# Designing a minibinder against macrophage migration inhibitory factor

The target was macrophage migration inhibitory factor from Patiria miniata: MPLCDIQTNIDNGDISKEFVLQLGHIISHHTSGKASTVRVRAGVRMFMGAGPTSAPLMLIQLHGGFTDGDTNKQICEAIIQCSTKELGIREDRISLVFHYLPPTHVGWSGGRLVADVLPETRLRQLMGGADS

The starting binder had 86 residues: SSSEREIRRVLKFMEDAERNFESEMSELEKEFEEALDKIRSDPSLSGEERKKLIKEAKRTYREIRDFLVAIYQLMMAQYLEYLRDD

Predicted starting complex, target first:
């Protein structure tokens, strides 16, 4: 389950709910339809060191199994394009970082881990997990 | 215009989410039936071992199903909230 955390100095009222849904869909599309959570902190007082102005800037942090460089490039391109088109922010003021989270480091309801419900291990889990 | 285009886009996202959910559920059902078949046909299992493994397979199936349903409901709730707000 990918997590997407966004921080930006763009005001909350200038970020549409539909933009947030578009980012979630982009991530889902490139991660085999996995649901993703997109969270936005808007109106943050933040600066880039190379241009510490009040011009729009955005930090995008993706957490998940992002281990394939070609997939990551496609996600990055799509998210940057969506951000520049919808928000008018310059590409050189968008920072996008991929963080690897192994499935054993992501929890969900009922005290379970994402690792417990992965598609690639489901048959083994159904047979009692001991068929090693 | 703009609002109508945004609404149509979100409806498309909902269709994609539904299609993916149906595919995931279909795969889970196939995996569950395969697991049951393997447990039922394993000659090394006693009757008690077989009964226990079938019970555990059913429990694990329900847990995975409930996870997939919860994810689908979360995605759909986000889309529906947008459509109801405007």
């Amino acid at each position: 389950m990918p997590l997407c955390d966004i921080q930006t100095n763009i005001d909350n009222g200038d970020i549409s709910k539909e933009f947030v849904l578009q980012l979630g869909h982009i991530i889902s599309h490139h991660t085999s339809g996995k649901a993703s959570t997109v969270r936005v902190r808007a109106g943050v007082r933040m600066f880039m060191g190379a241009g510490p102005t009040s011009a729009p800037l955005m930090l995008i942090q993706l957490h998940g199994g992002f281990t394939d460089g070609d997939t990551n490039k496609q996600i990055c391109e799509a998210i940057i394009q969506c951000s520049t088109k919808e928000l008018g922010i310059r590409e050189d003021r968008i920072s996008l970082v991929f963080h690897y989270l192994p499935p054993t480091h992501v929890g969900w309801s009922g005290g379970r881990l994402v690792a417990d419900v992965l598609p690639e291990t489901r048959l083994r889990q159904l047979m009692g997990g001991a068929d090693s | 215009s703009s609002s109508e285009r945004e609404i149509r886009r979100v409806l498309k996202f909902m269709e994609d989410a539904e299609r993916n959910f149906e595919s995931e559920m279909s795969e889970l059902e196939k995996e569950f039936e395969e697991a049951l078949d393997k447990i039922r046909s394993d000659p090394s299992l006693s009757g008690e071992e077989r009964k226990k493994l079938i019970k555990e397979a059913k429990r694990t199936y329900r847990e995975i199903r409930d996870f997939l349903v919860a994810i689908y409901q979360l995605m759909m709730a986000q889309y529906l909230e947008y459509l109801r707000d405007d």

The target site included a helical face running from K17 to H29, loop residues M1 and S32 to S36, strand residues W108 and R112, and a mostly helical stretch from D116 to D131. All structures and binding effects described here were computed, and none was measured.

Each variant was made from, and compared with, the parent sequence, meaning the best design up to that point. Mutations always refer to the binder.

## The two binder helices

The starting binder could not be placed reliably on the target, so its residues had no assignable contacts. The first variant combined L28->N in helix 1 with R62->E and R65->K in helix 2. It was predicted to weaken binding, and with its position still uncertain, no contact explained why.

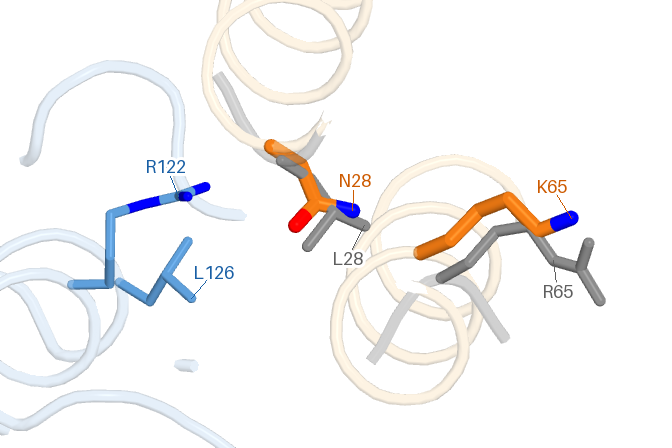
L28->N and R65->K near target R122 and L126, with old side chains gray, new ones orange and target residues blue. The close-ups each come from a single predicted structure, whose polar contacts are dashed; the discussion ignores those that don't recur across predictions.

R9->A and K38->A shortened two basic side chains in helix 1, neither with known partners. The calculation disfavored the pair and again left the binder's placement unresolved.

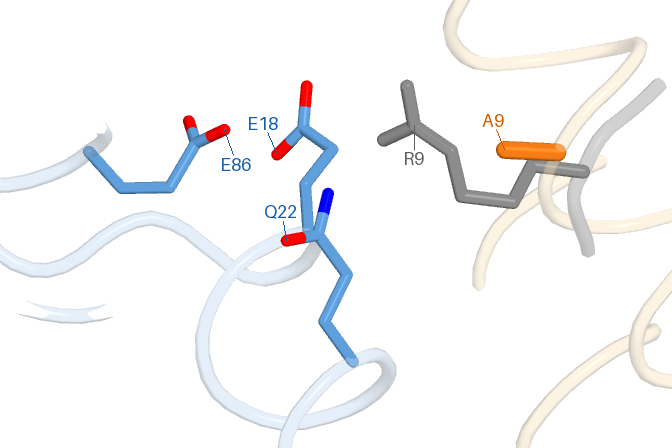
R9->A with target E18, Q22 and E86.

N20->I and E63->L put a hydrophobic residue on each helix of the unplaced binder. The modelled interaction was about unchanged, and no dependable arrangement emerged.

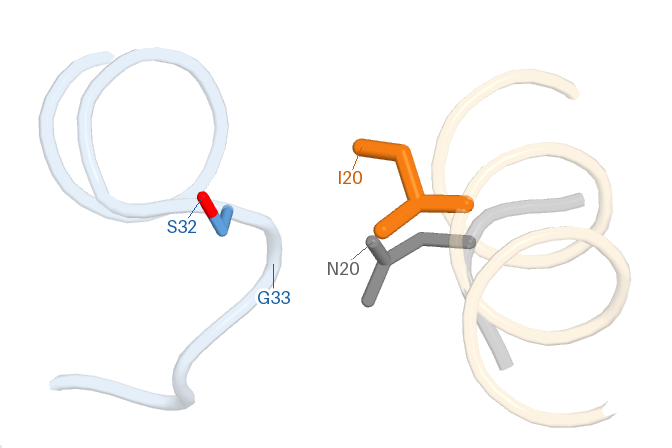
N20->I with target S32 and G33.

T60->Q and M75->L altered two helix 2 residues, also without known contacts. They were predicted to be tolerated, but the docking stayed uncertain and they were not kept.

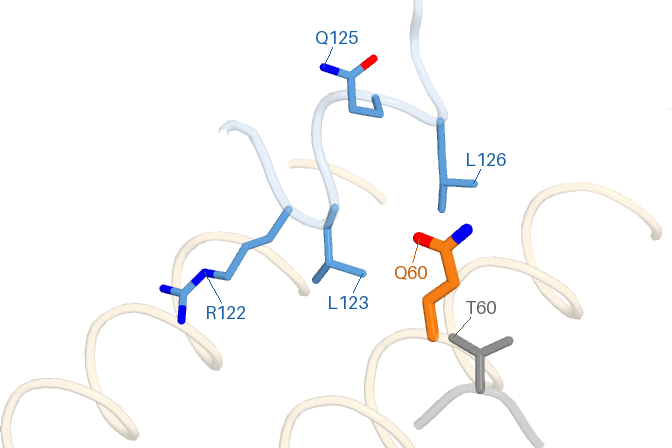
T60->Q with target R122, L123, Q125 and L126.

The next variant joined N20->I and T60->Q with I64->T, still in the unplaced starting binder. This was predicted to strengthen binding and became the parent sequence. The binder now had a defined position: I20 lay against target S32, Q60 against target R122 and L126, and T64 touched target P119 while hydrogen bonding to the backbone of target V117. That bond, which isoleucine's side chain cannot make, may have helped align the helix, although I64->T was never tested alone.

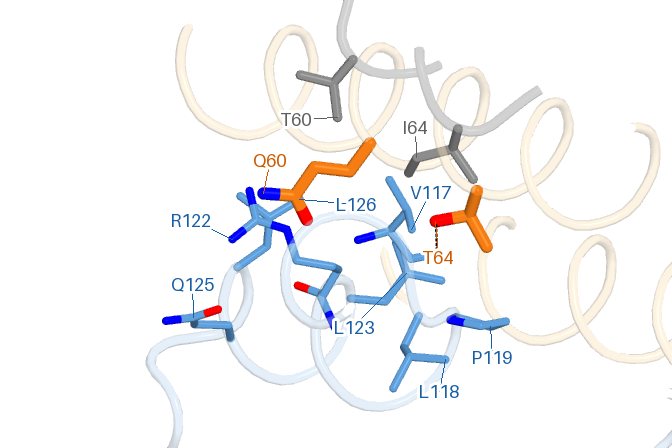
T60->Q and I64->T with target V117, L118, P119, R122, L123, Q125 and L126.

## Around target W108 and L126

E24->S, F32->L and I71->L came together. Binder E24 had rested on target S32, F32 had grazed target L123, and I71 had contacted target M1, K34, A35 and W108. The combination was predicted to be severely damaging, and the binder lost its defined position. No single mutation could be blamed.

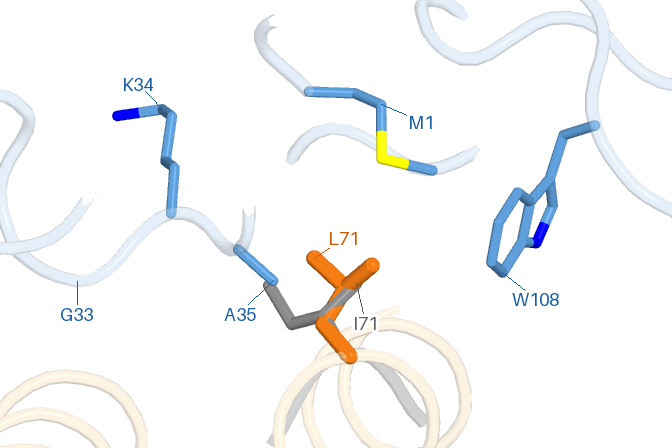
I71->L with target M1, G33, K34, A35 and W108.

E56->Y replaced a helix 2 glutamate that leaned on target L126. The modelled interaction got much weaker, with no reliable placement. A ring beside a leucine can look attractive, but this spot may lack room for one, or may prefer an acid near target R122.

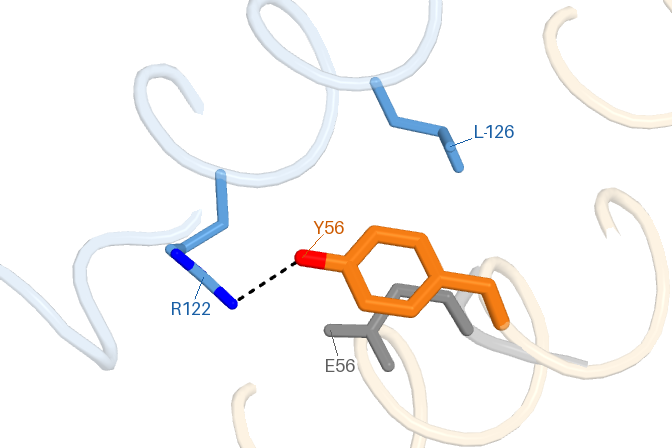
E56->Y with target R122 and L126.

L74->A trimmed a helix 2 leucine that only brushed target A35. It was computed to be favorable and entered the parent sequence. A74 made no lasting target contact. Elsewhere, binder Q60 gained a hydrogen bond to target R122, while binder D85 lost a salt bridge to target K17. Removing bulk may have let the helix settle differently.

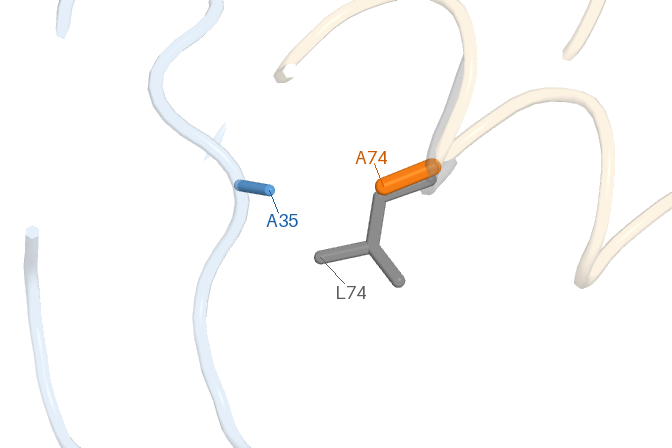
L74->A with target A35.

F67->Y added a hydroxyl to a helix 2 ring nestled among target M1, W108, V117 and L118. It was predicted to weaken binding. Tyrosine lost the M1 contact and kept the rest, and binder D85 regained its salt bridge to target K17. This largely hydrophobic patch probably offered little to repay burying a polar group.

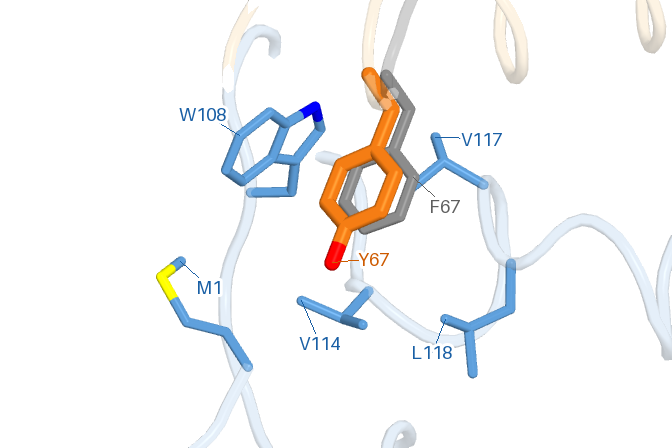
F67->Y with target M1, W108, V114, V117 and L118.

## The target's H25 helix and the M1 and A35 loops

F13->V shrank a helix 1 residue lying on target Q22 and H25. The calculation strongly disfavored it and could no longer position the binder. Valine probably could not cover the surface that the ring had, and it also suits helices less well.

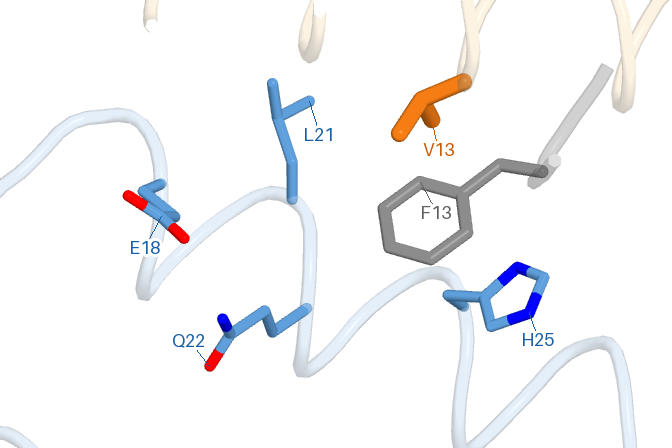
F13->V with target E18, L21, Q22 and H25.

V10->I altered a residue in slight contact with target E18 and L21, while F67->M replaced the ring beside target M1, W108, V117 and L118. Binding was predicted to be much weaker, and the placement became uncertain. A flexible methionine may fill that patch poorly, though V10->I could also have contributed.

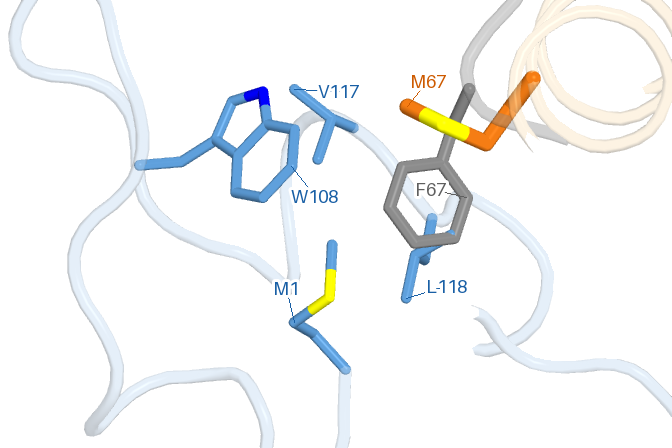
F67->M with target M1, W108, V117 and L118.

A70->S and M75->L changed helix 2 residues touching target W108 and A35, respectively. The pair was computed to be unfavorable. Both new residues kept those partners, so the contacts did not explain the decline.

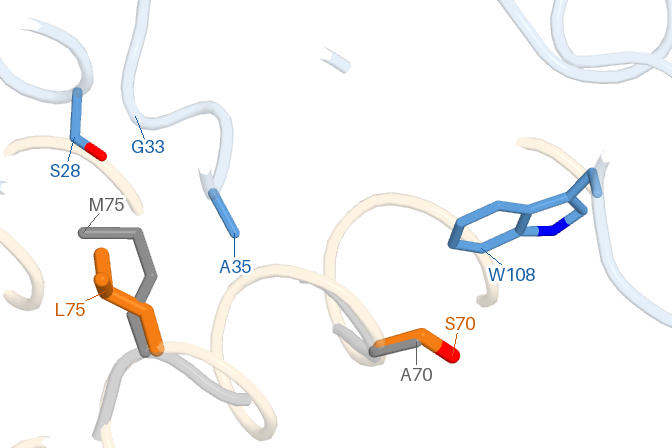
M75->L and A70->S with target S28, G33, A35 and W108.

## The interface rim and the target's R122 helix

E27->K in helix 1 and D66->E in helix 2 changed residues with no persistent target contacts. They were predicted to be advantageous, and both joined the parent sequence. Neither new side chain engaged the target steadily. Binder E24 settled against target S32 and binder K38 hydrogen bonded to the backbone of target M127, while binder Q60 lost its bond to target R122. The benefit may have been indirect, perhaps through charge balance or helix stability.

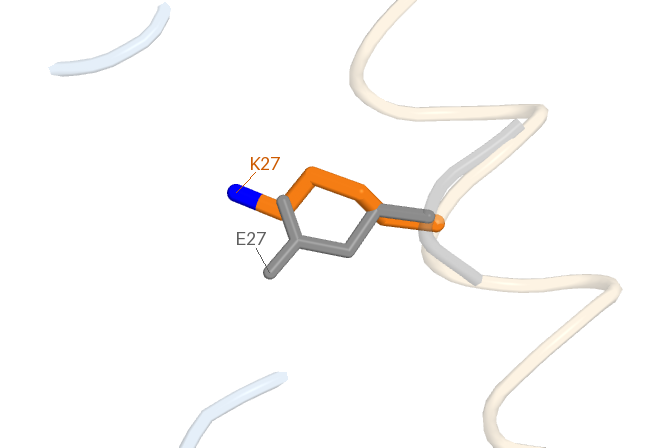
E27->K, with no target residue close enough to be drawn.

E24->T and L28->D followed in helix 1. E24 had touched target S32, close to the like charge of target E120, and L28 had rested on target L123. The modelled interaction got weaker. D28 formed a salt bridge with target R122, but T24 only skimmed target S32, and binder D16 and K38 lost their contacts with target H29 and M127, respectively. The new charge pair apparently did not make up for the lost packing.

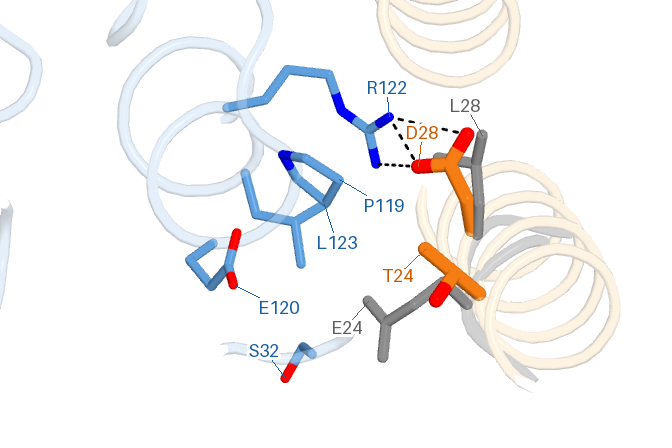
L28->D and E24->T with target S32, P119, E120, R122 and L123.

Q60->N shortened a side chain lying on target R122 and L126, and M75->P replaced one touching target A35. Together they were predicted to be highly damaging, leaving no trustworthy arrangement. Proline, which breaks a helix's backbone hydrogen bonding, was the likelier cause, but its effect was not isolated.

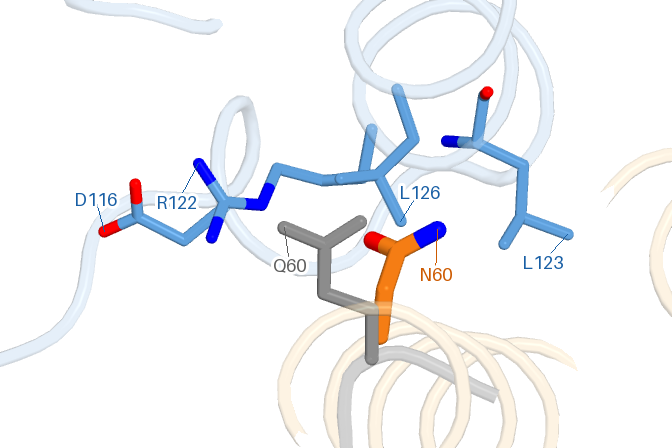
Q60->N, laid onto the earlier design's pose, with target D116, R122, L123 and L126.

## From target E18 across to D131

F13->Y modified the ring on target L21, Q22 and H25, and I71->E replaced a residue contacting target M1 and K34. The calculation favored this variant, which became the parent sequence. Y13 kept the ring's contacts and added a hydrogen bond to target E18. E71 hydrogen bonded to the backbones of target M1 and A35. Binder E66 also gained a salt bridge with target R112, while binder R9 and T64 lost packing against target Q22 and V117, respectively. Both new polar groups found partners, which plausibly explains the gain, though their shares could not be separated.

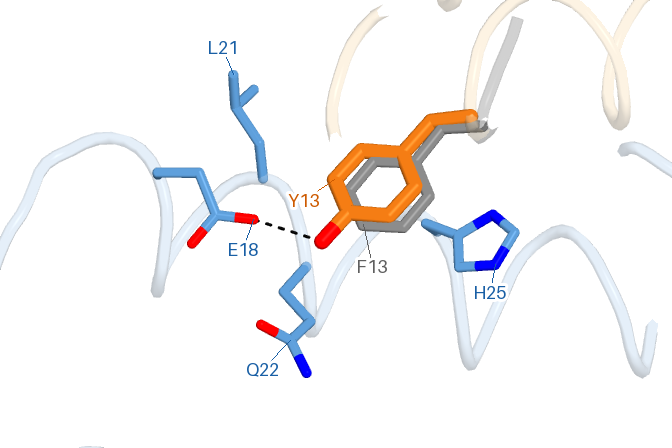
F13->Y with target E18, L21, Q22 and H25.

K38->N replaced a lysine that lay on target M127 and formed a salt bridge with target D131. Predicted binding was essentially unchanged, and the parent sequence stayed. N38 had only a faint contact with target M127, suggesting that this peripheral salt bridge contributed little.

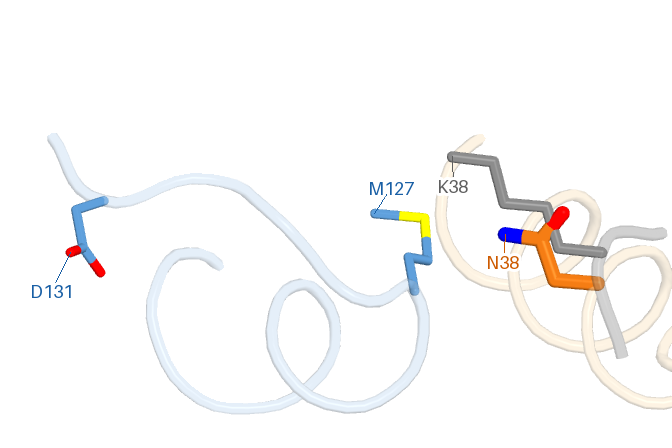
K38->N with target M127 and D131.

E63->L changed a residue loosely touching target R112, D116 and V117, and D86->N changed the binder's last residue, which had no steady partner. The pair was predicted to be tolerated but was not kept. L63 remained just as loosely engaged and N86 stayed free, so neither position seemed to matter much.

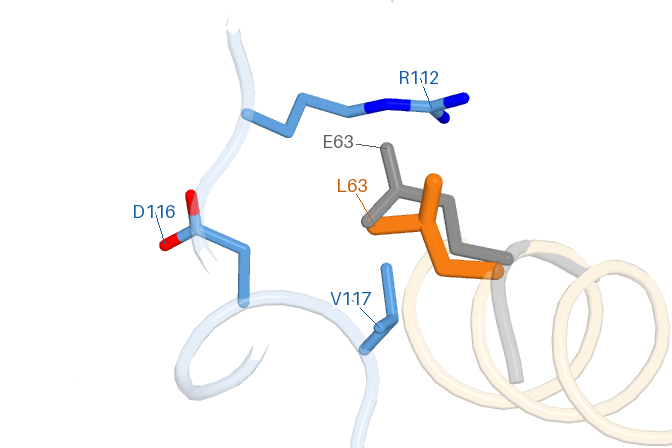
E63->L with target R112, D116 and V117.

E24->Q neutralized the residue on target S32, and Y82->E replaced a helix 2 ring lying across target K17, E18 and L21. This was computed to be very unfavorable, and the binder's position became uncertain. Losing the ring and placing an acid beside target E18 was a plausible cause, although E24->Q may have shared the responsibility.

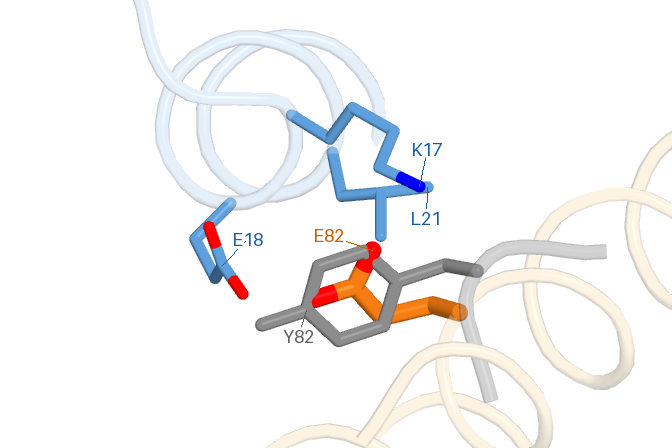
Y82->E with target K17, E18 and L21.

## What this target wants from a binder

The best design carried F13->Y, N20->I, E27->K, T60->Q, I64->T, D66->E, I71->E and L74->A. It had a well-defined modelled interface and was predicted to bind much more strongly than the starting binder.

Its sequence was: SSSEREIRRVLKYMEDAERIFESEMSKLEKEFEEALDKIRSDPSLSGEERKKLIKEAKRQYRETREFLVAEYQAMMAQYLEYLRDD

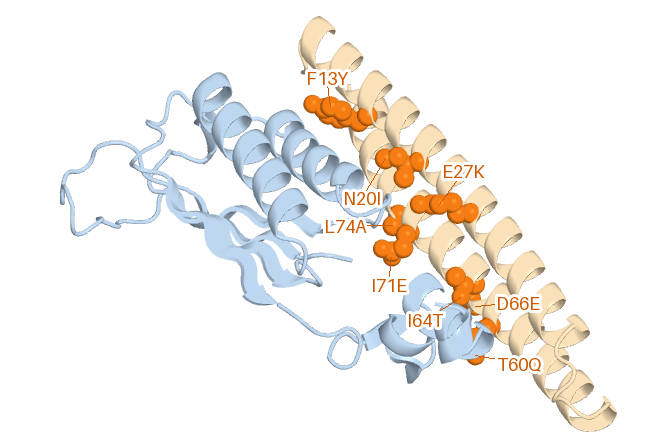
The whole final complex, with the target pale blue, the binder pale orange and side chains that differ from the start as orange spheres.

The predictions favored aromatic side chains at binder position 13, against target L21, Q22 and H25, and at 67, against target W108, V117 and L118. Tyrosine suited 13, where its hydroxyl reached target E18, whereas phenylalanine did best at 67. Binder Y82 on target K17, E18 and L21 appeared to be another anchor, though it was changed only in combination.

Around these rings, the favored design used T64 and E71 to hydrogen bond to the target backbone, E66 to pair with target R112, and I20 and Q60 to cover target S32 and L126. All of these arrived in combinations, so their individual worth remained uncertain. A small residue was favored at binder position 74, while the changes tried at 38, 63 and 86 made little difference in the final background.

The calculations argued against valine at binder position 13 and tyrosine at 56 or 67. With less certainty, they also argued against methionine at 67, proline at 75, acids at 28 or 82, and replacing E24. Overall, they favored preserving the packed surface and adding polar groups where the target offered a partner.